# A minibinder against a bacterial SCP2 domain-containing protein

Target sequence: MSASEFLNMLPPAYDAEAADGAEGTVQLNVSTPAYVVLTSDGLTVHDGTAADPDVTLIASDEDLISVLRGDLDGVEAFLAGKLQVEGDLQLAKDIPTFFNKDQLA

Starting binder sequence: SNKMKEELYEKVDYLWERLEILIRQYGKDDPVVKLNHFKTEQLEELVAEADEEEDEKLMELIDSAEDRQEREIAKQ

Here is the predicted structure of the unmutated complex.
Amino acid sequence: MSASEFLNMLPPAYDAEAADGAEGTVQLNVSTPAYVVLTSDGLTVHDGTAADPDVTLIASDEDLISVLRGDLDGVEAFLAGKLQVEGDLQLAKDIPTFFNKDQLA
Amino acid sequence: SNKMKEELYEKVDYLWERLEILIRQYGKDDPVVKLNHFKTEQLEELVAEADEEEDEKLMELIDSAEDRQEREIAKQ
Repeated sequence: MSASEFLNMLPPAYDAEAADGAEGTVQLNVSTPAYVVLTSDGLTVHDGTAADPDVTLIASDEDLISVLRGDLDGVEAFLAGKLQVEGDLQLAKDIPTFFNKDQLA
Repeated sequence: SNKMKEELYEKVDYLWERLEILIRQYGKDDPVVKLNHFKTEQLEELVAEADEEEDEKLMELIDSAEDRQEREIAKQ
């Protein structure tokens, strides 16, 4: 499964209460770059590169999918260099907690 | 083992010491410093919480962090 196909699963899996009002733009620099926008209304997915993202995540498609599914610990991936992060490091650490994992399987 | 846990704590202390070098080179607000500071904090928390099975994995992660710090220091 490519990251782009996987990202379409994120909006219905997004749990705004778990995100505790987090708002911002998350750039995902994977095989086909995309970004997600978090608002009080939910999460939306967009192709390409955001003008001014709050945080940028760089990873392989497989590693990003694994982190968001909970199959790979995000902090461990970050420490091992499998997930590179630019910008808001705390937001990056929190992102995997924003999703219902049952809906990402 | 107690020996591996002692080594992990010593390596974390070493990461903190090297971070001070990065702060003097780059300034505390530089992205290089912020990134390495955050990594060191996360590693310290993991070492404190880890059981014996996790200690070997943490050794690998800390070695990677040390290598990254050394590369950043060497860029000067």

The site on this SCP2 domain-containing protein is mostly helical. Target Val75, Phe78, Leu79, Ala80 and Leu89 form a hydrophobic patch, accompanied by the charged Glu76 and Lys93.

The 76-residue binder covers the patch with Leu35, Phe38, Lys39, Gln42 and Leu43 from helix 2 and Leu61 from helix 3. Its Gln42 also hydrogen-bonds to target Lys93, and its Lys57 forms a salt bridge with target Glu76.

All structures and changes in binding are computed, and none is confirmed by measurement. Each mutant carries replacements in the binder and is compared with the parent sequence, the best design up to that point.

## Helix 2 and the far end of helix 3

Phenylalanine 38 to tryptophan is predicted to be strongly unfavorable for binding. Phe38 rests against target Phe78, Leu89 and Lys93, whereas the mutant has no reliable placement on the target. The larger ring may not fit among those side chains.

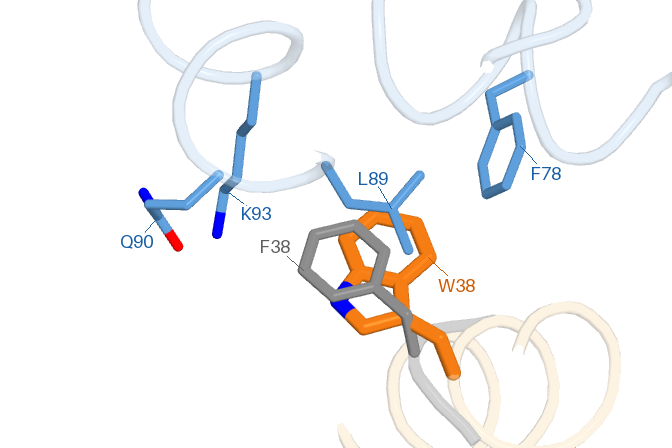
Phenylalanine 38 to tryptophan, with the old side chain gray, the new one orange, and target Phe78, Leu89, Gln90 and Lys93 blue. Each close-up shows one of several predicted models, with close polar atoms joined by dashes; the discussion ignores those that don't recur across predictions.

With glutamine 69 to leucine, modelled binding moves sharply upward. Neither side chain at this helix 3 position keeps contact with the target, so the contacts do not explain the gain, though leucine may stabilize the binder's own fold. Leu69 joins the parent sequence.

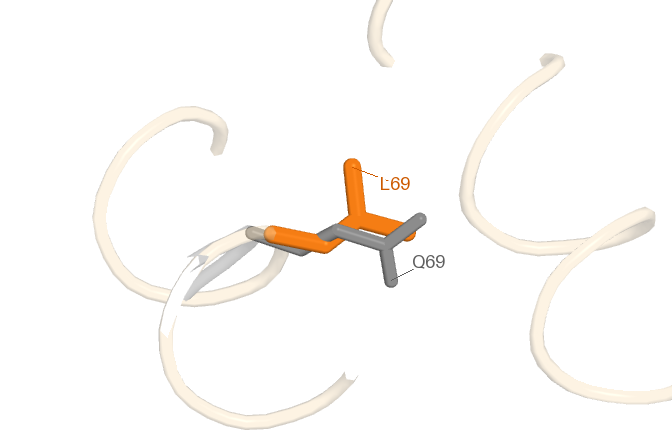
Glutamine 69 to leucine, with no target residue near enough to draw.

Computationally, the mutant carrying leucine 43 to valine binds far less well than the parent sequence. Leu43 lies against target Leu79, and with valine the binding arrangement becomes uncertain. Valine's shorter reach and lower helix propensity could both contribute.

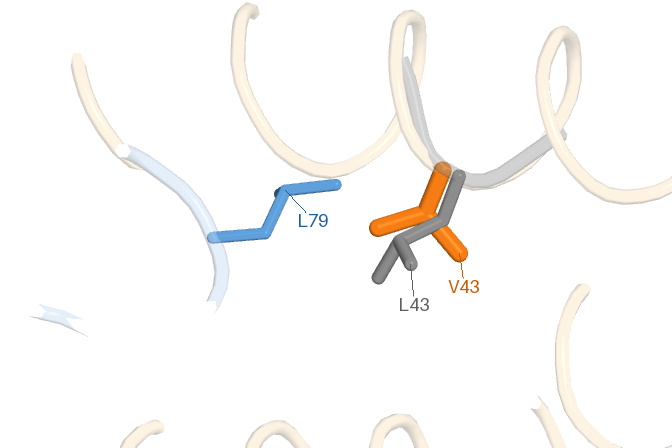
Leucine 43 to valine, laid onto the parent's pose beside target Leu79.

With leucine 43 to isoleucine installed, the binder is expected to be inferior. Isoleucine still meets target Leu79, and binder Arg68 gains a hydrogen bond to that residue's backbone. Since isoleucine matches leucine in size, its branching near the backbone, shared with valine, is the likelier problem.

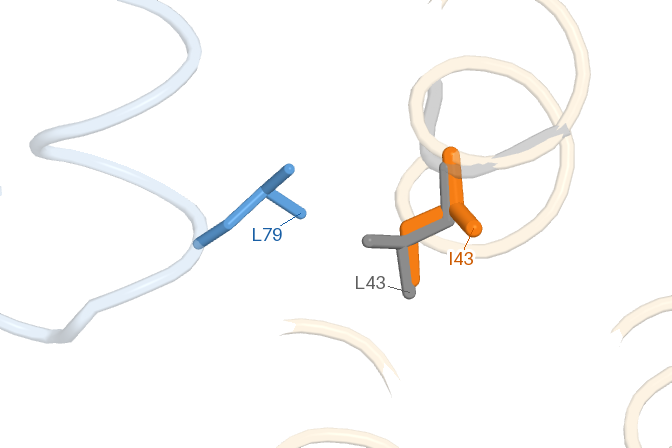
Leucine 43 to isoleucine beside target Leu79.

Changing leucine 35 to arginine seems to hurt predicted binding badly. Leu35 contacts target Phe78 and Leu89, while arginine holds on to Leu89 alone. A long, charged side chain is probably a poor cover for this hydrophobic surface.

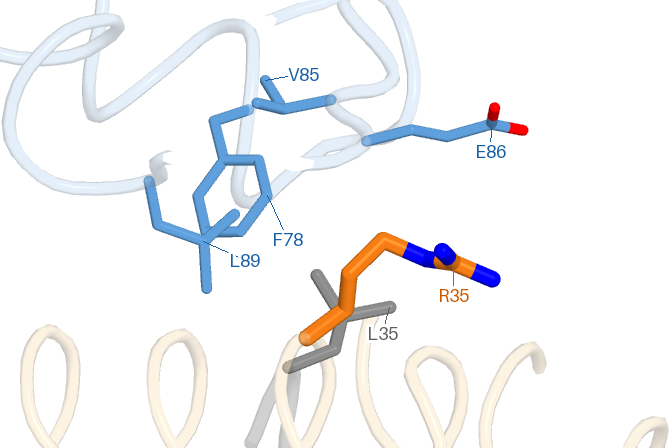
Leucine 35 to arginine near target Phe78, Val85, Glu86 and Leu89.

For phenylalanine 38 to valine, the prediction is very unfavorable. In the parent sequence the ring reaches target Phe78, Leu89, Gln90 and Lys93, but the mutant settles into no dependable pose. Valine is probably too small to span them.

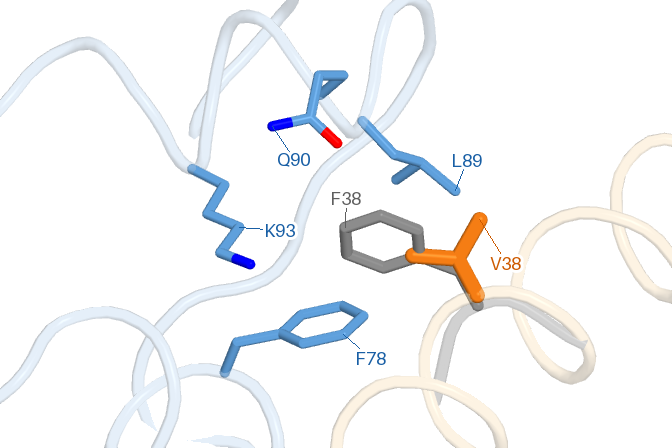
Phenylalanine 38 to valine, laid onto the parent's pose with target Phe78, Leu89, Gln90 and Lys93.

After leucine 35 to arginine together with leucine 46 to phenylalanine, modelled binding drops steeply. Phe46 presses against target Val75 and Leu79, which Leu46 only grazes, but Arg35 merely brushes target Phe78, Val85, Glu86 and Leu89. The added packing does not rescue a replacement that already fares badly alone.

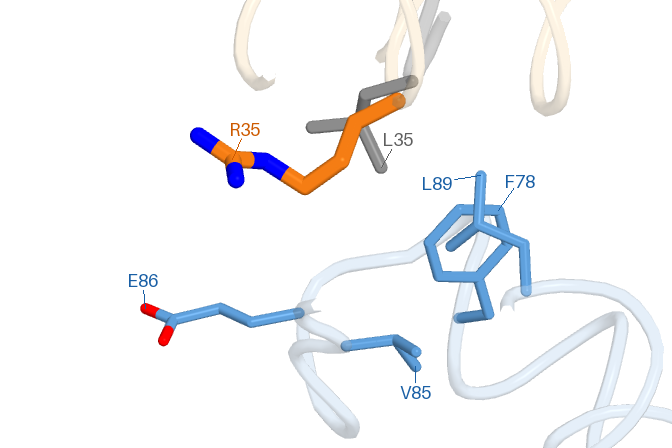
Leucine 35 to arginine in the double mutant, near target Phe78, Val85, Glu86 and Leu89.

The mutant combining leucine 35 to glycine and arginine 68 to glutamine is computed to bind much more weakly than the parent sequence. Gly35 hardly reaches target Phe78 and Leu89, and Gln68 gives up arginine's light contact with target Ala80 and Gly81. Glycine may also loosen helix 2, but the two replacements cannot be judged separately.

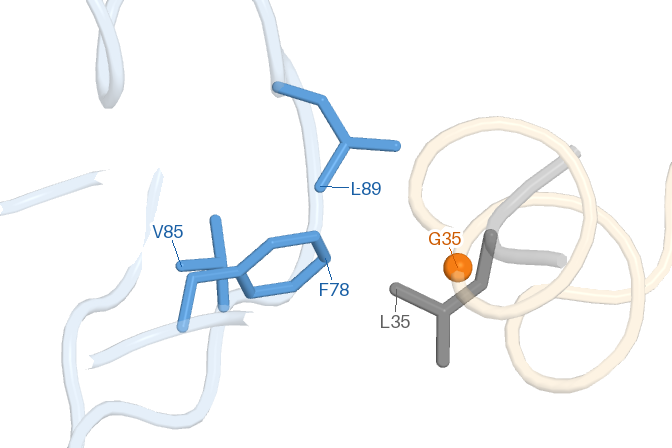
Leucine 35 to glycine near target Phe78, Val85 and Leu89.

## The hydrophobic patch between the binder's helices

With glutamine 42 to phenylalanine in place, the model expects a far poorer binder. Gln42 lies against target Val75, Leu79 and Lys93 and hydrogen-bonds to the lysine, while the mutant cannot be placed with confidence. Phenylalanine cannot make that bond and may crowd the site.

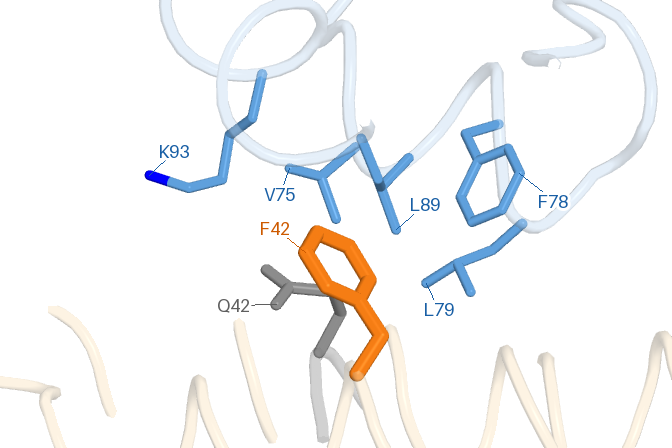
Glutamine 42 to phenylalanine among target Val75, Phe78, Leu79, Leu89 and Lys93.

Changing leucine 61 to methionine appears to weaken predicted binding. This helix 3 side chain keeps target Leu79 but trades Ala80 for Glu76. Flexible methionine may cover the nonpolar surface less snugly.

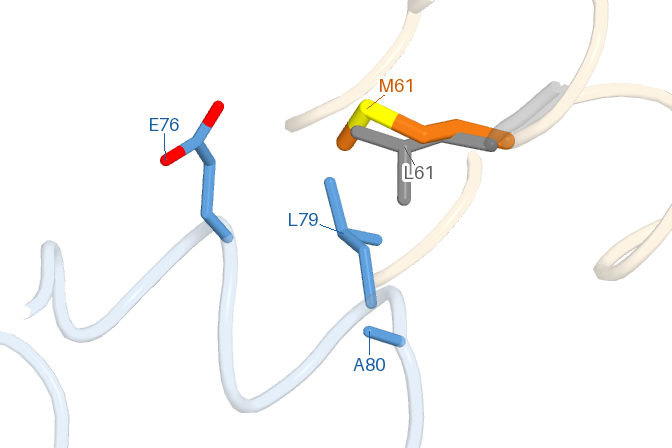
Leucine 61 to methionine beside target Glu76, Leu79 and Ala80.

Lysine 39 to valine is unfavorable in the model. Both side chains contact target Phe78 and Leu79, but the surroundings shift. Binder Phe38 loses target Phe78, and binder Leu61 moves from target Ala80 to Glu76. New contacts from binder Ala65 to target Leu79 and binder Arg68 to target Phe78 apparently do not compensate. Lysine's long aliphatic stem may seat helix 2 better.

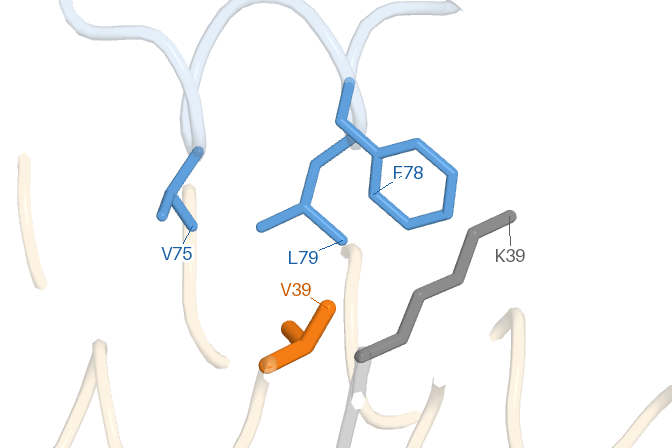
Lysine 39 to valine beside target Val75, Phe78 and Leu79.

With lysine 34 to valine and leucine 61 to valine, predicted binding falls sharply. Binder position 34 only skims target Leu89 either way, while Val61 keeps target Leu79 and loses Ala80. Shorter reach at 61 is a plausible cause, although neither replacement is tested alone.

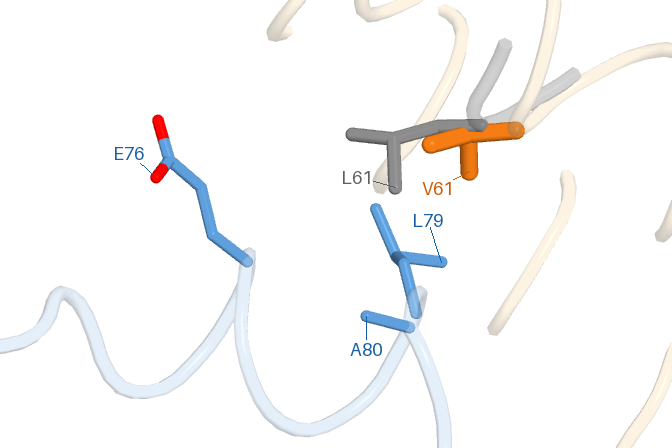
Leucine 61 to valine beside target Glu76, Leu79 and Ala80.

Computationally, phenylalanine 38 to isoleucine compares very poorly with the parent sequence. The ring's contacts with target Phe78, Leu89, Gln90 and Lys93 give way to an uncertain pose. Taken with tryptophan and valine, this suggests that the position needs phenylalanine's size and flat shape as well as its hydrophobicity.

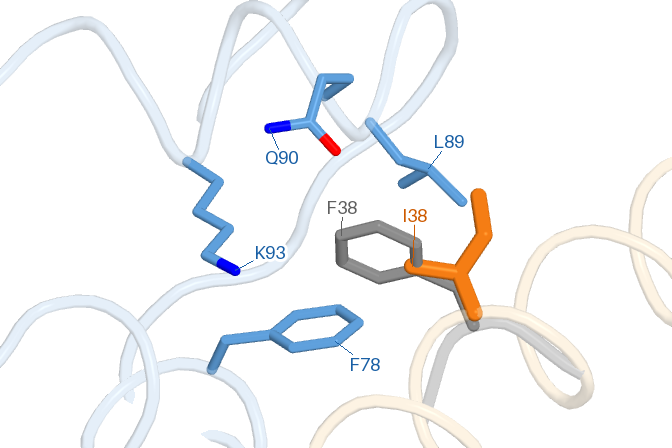
Phenylalanine 38 to isoleucine, laid onto the parent's pose with target Phe78, Leu89, Gln90 and Lys93.

## Target Leu79 and the edges of the site

With alanine 65 to valine installed, the binder is predicted to be superior. Ala65 has no lasting target contact, whereas valine reaches target Leu79, and binder Leu61 adds a contact with target Glu76. The extra methyl groups probably fill a gap beside Leu79. Val65 is carried forward.

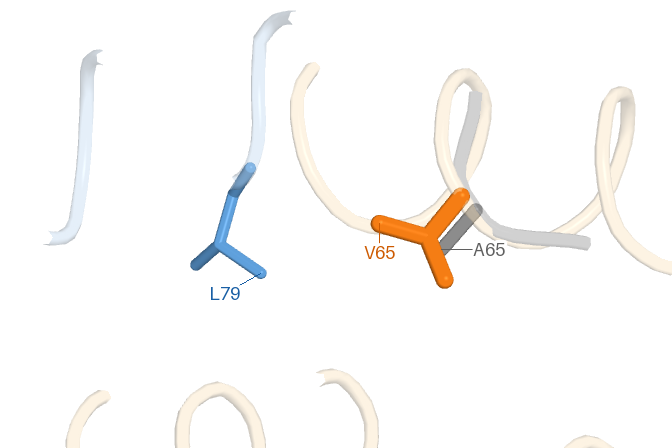
Alanine 65 to valine beside target Leu79.

Pairing leucine 43 to methionine with leucine 61 to phenylalanine seems to do great harm to modelled binding. Met43 retains only a glancing contact with target Leu79, while Phe61 keeps target Glu76, Leu79 and Ala80. Binder Val65 loses its packing against target Leu79, as does binder Lys57 against target Glu76. The ring may push helix 3 away, but either replacement could be responsible.

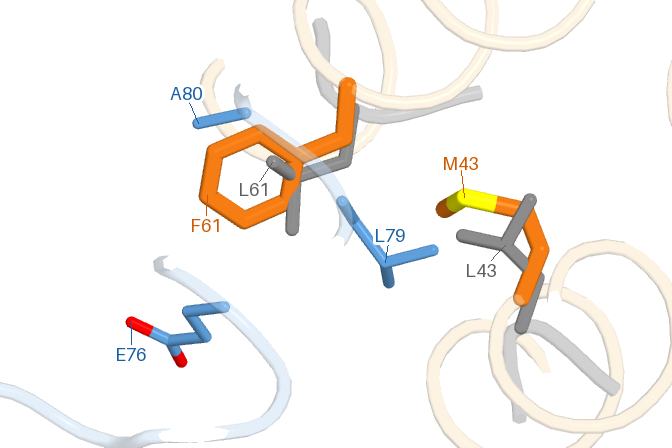
Leucine 61 to phenylalanine and leucine 43 to methionine, with target Glu76, Leu79 and Ala80.

Glutamate 45 to aspartate has essentially no predicted effect. The shorter side chain loses the salt bridge from helix 2 to target Lys93, which suggests that this bridge contributes little. The parent sequence keeps Glu45.

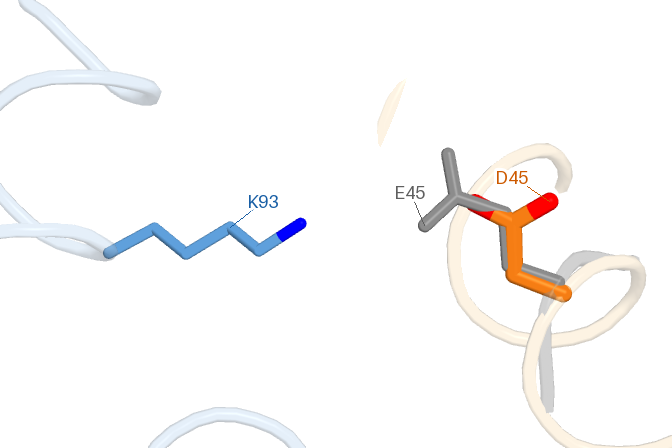
Glutamate 45 to aspartate near target Lys93.

After leucine 35 to threonine and threonine 40 to isoleucine, modelled binding moves upward. Thr35 keeps target Phe78 and lets go of Leu89, while binder position 40 makes no consistent target contact before or after. On helix 3, Ser64 gains a hydrogen bond to the backbone of target Leu79. A small reseating of the binder may explain the gain, which cannot be assigned to either replacement. Both enter the parent sequence.

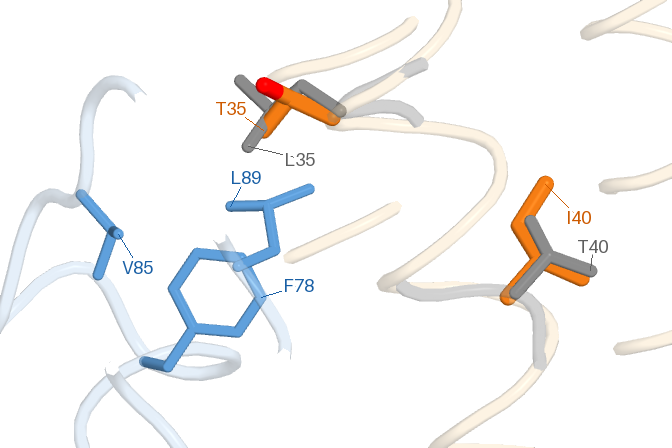
Leucine 35 to threonine and threonine 40 to isoleucine, with target Phe78, Val85 and Leu89.

The mutant carrying lysine 34 to isoleucine and leucine 43 to phenylalanine is computed to bind less well than the parent sequence. Binder position 34 still just brushes target Leu89. Phe43 maintains contact with target Leu79, but binder Gln42 loses it, so the ring may displace its neighbor. An effect of Ile34 cannot be excluded.

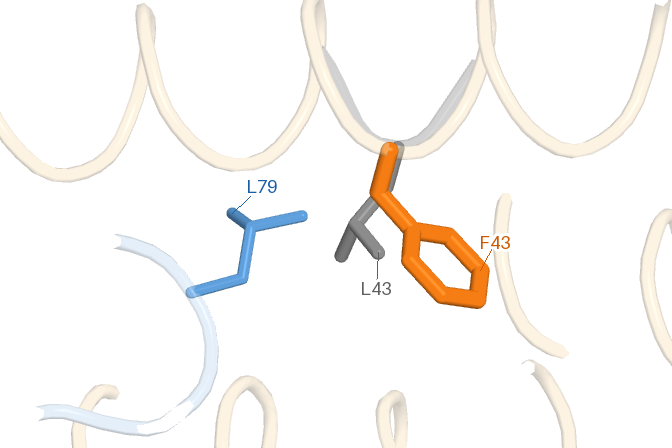
Leucine 43 to phenylalanine beside target Leu79.

## The whole interface

The best design combines glutamine 69 to leucine, alanine 65 to valine, leucine 35 to threonine and threonine 40 to isoleucine. It is predicted to bind far better than the starting binder, through a confidently modelled interface.

Final binder sequence: SNKMKEELYEKVDYLWERLEILIRQYGKDDPVVKTNHFKIEQLEELVAEADEEEDEKLMELIDSVEDRLEREIAKQ

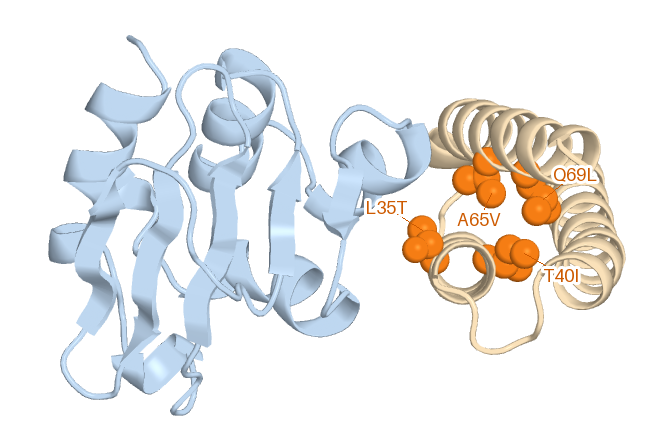
The final complex, with the target pale blue, the binder pale orange, and side chains that differ from the start as orange spheres.

The predictions favor closely fitted packing around target Phe78 and Leu79. On binder helix 2, that means phenylalanine at 38, lysine's long stem at 39, glutamine at 42 for both packing and a hydrogen bond to target Lys93, and leucine at 43. Position 35 accepts leucine, or threonine alongside Ile40.

On helix 3, they favor leucine at 61 and valine at 65 against target Leu79, with leucine at 69 outside the contact surface. Binder Ser64 and Lys57 supply polar contacts whose separate value is untested, while either acidic residue serves at 45.

The predictions argue against arginine, and possibly glycine, at 35, against valine at 39 and phenylalanine at 42, and against changing the size or branching of binder residues 38, 43 and 61, even when the replacement is hydrophobic.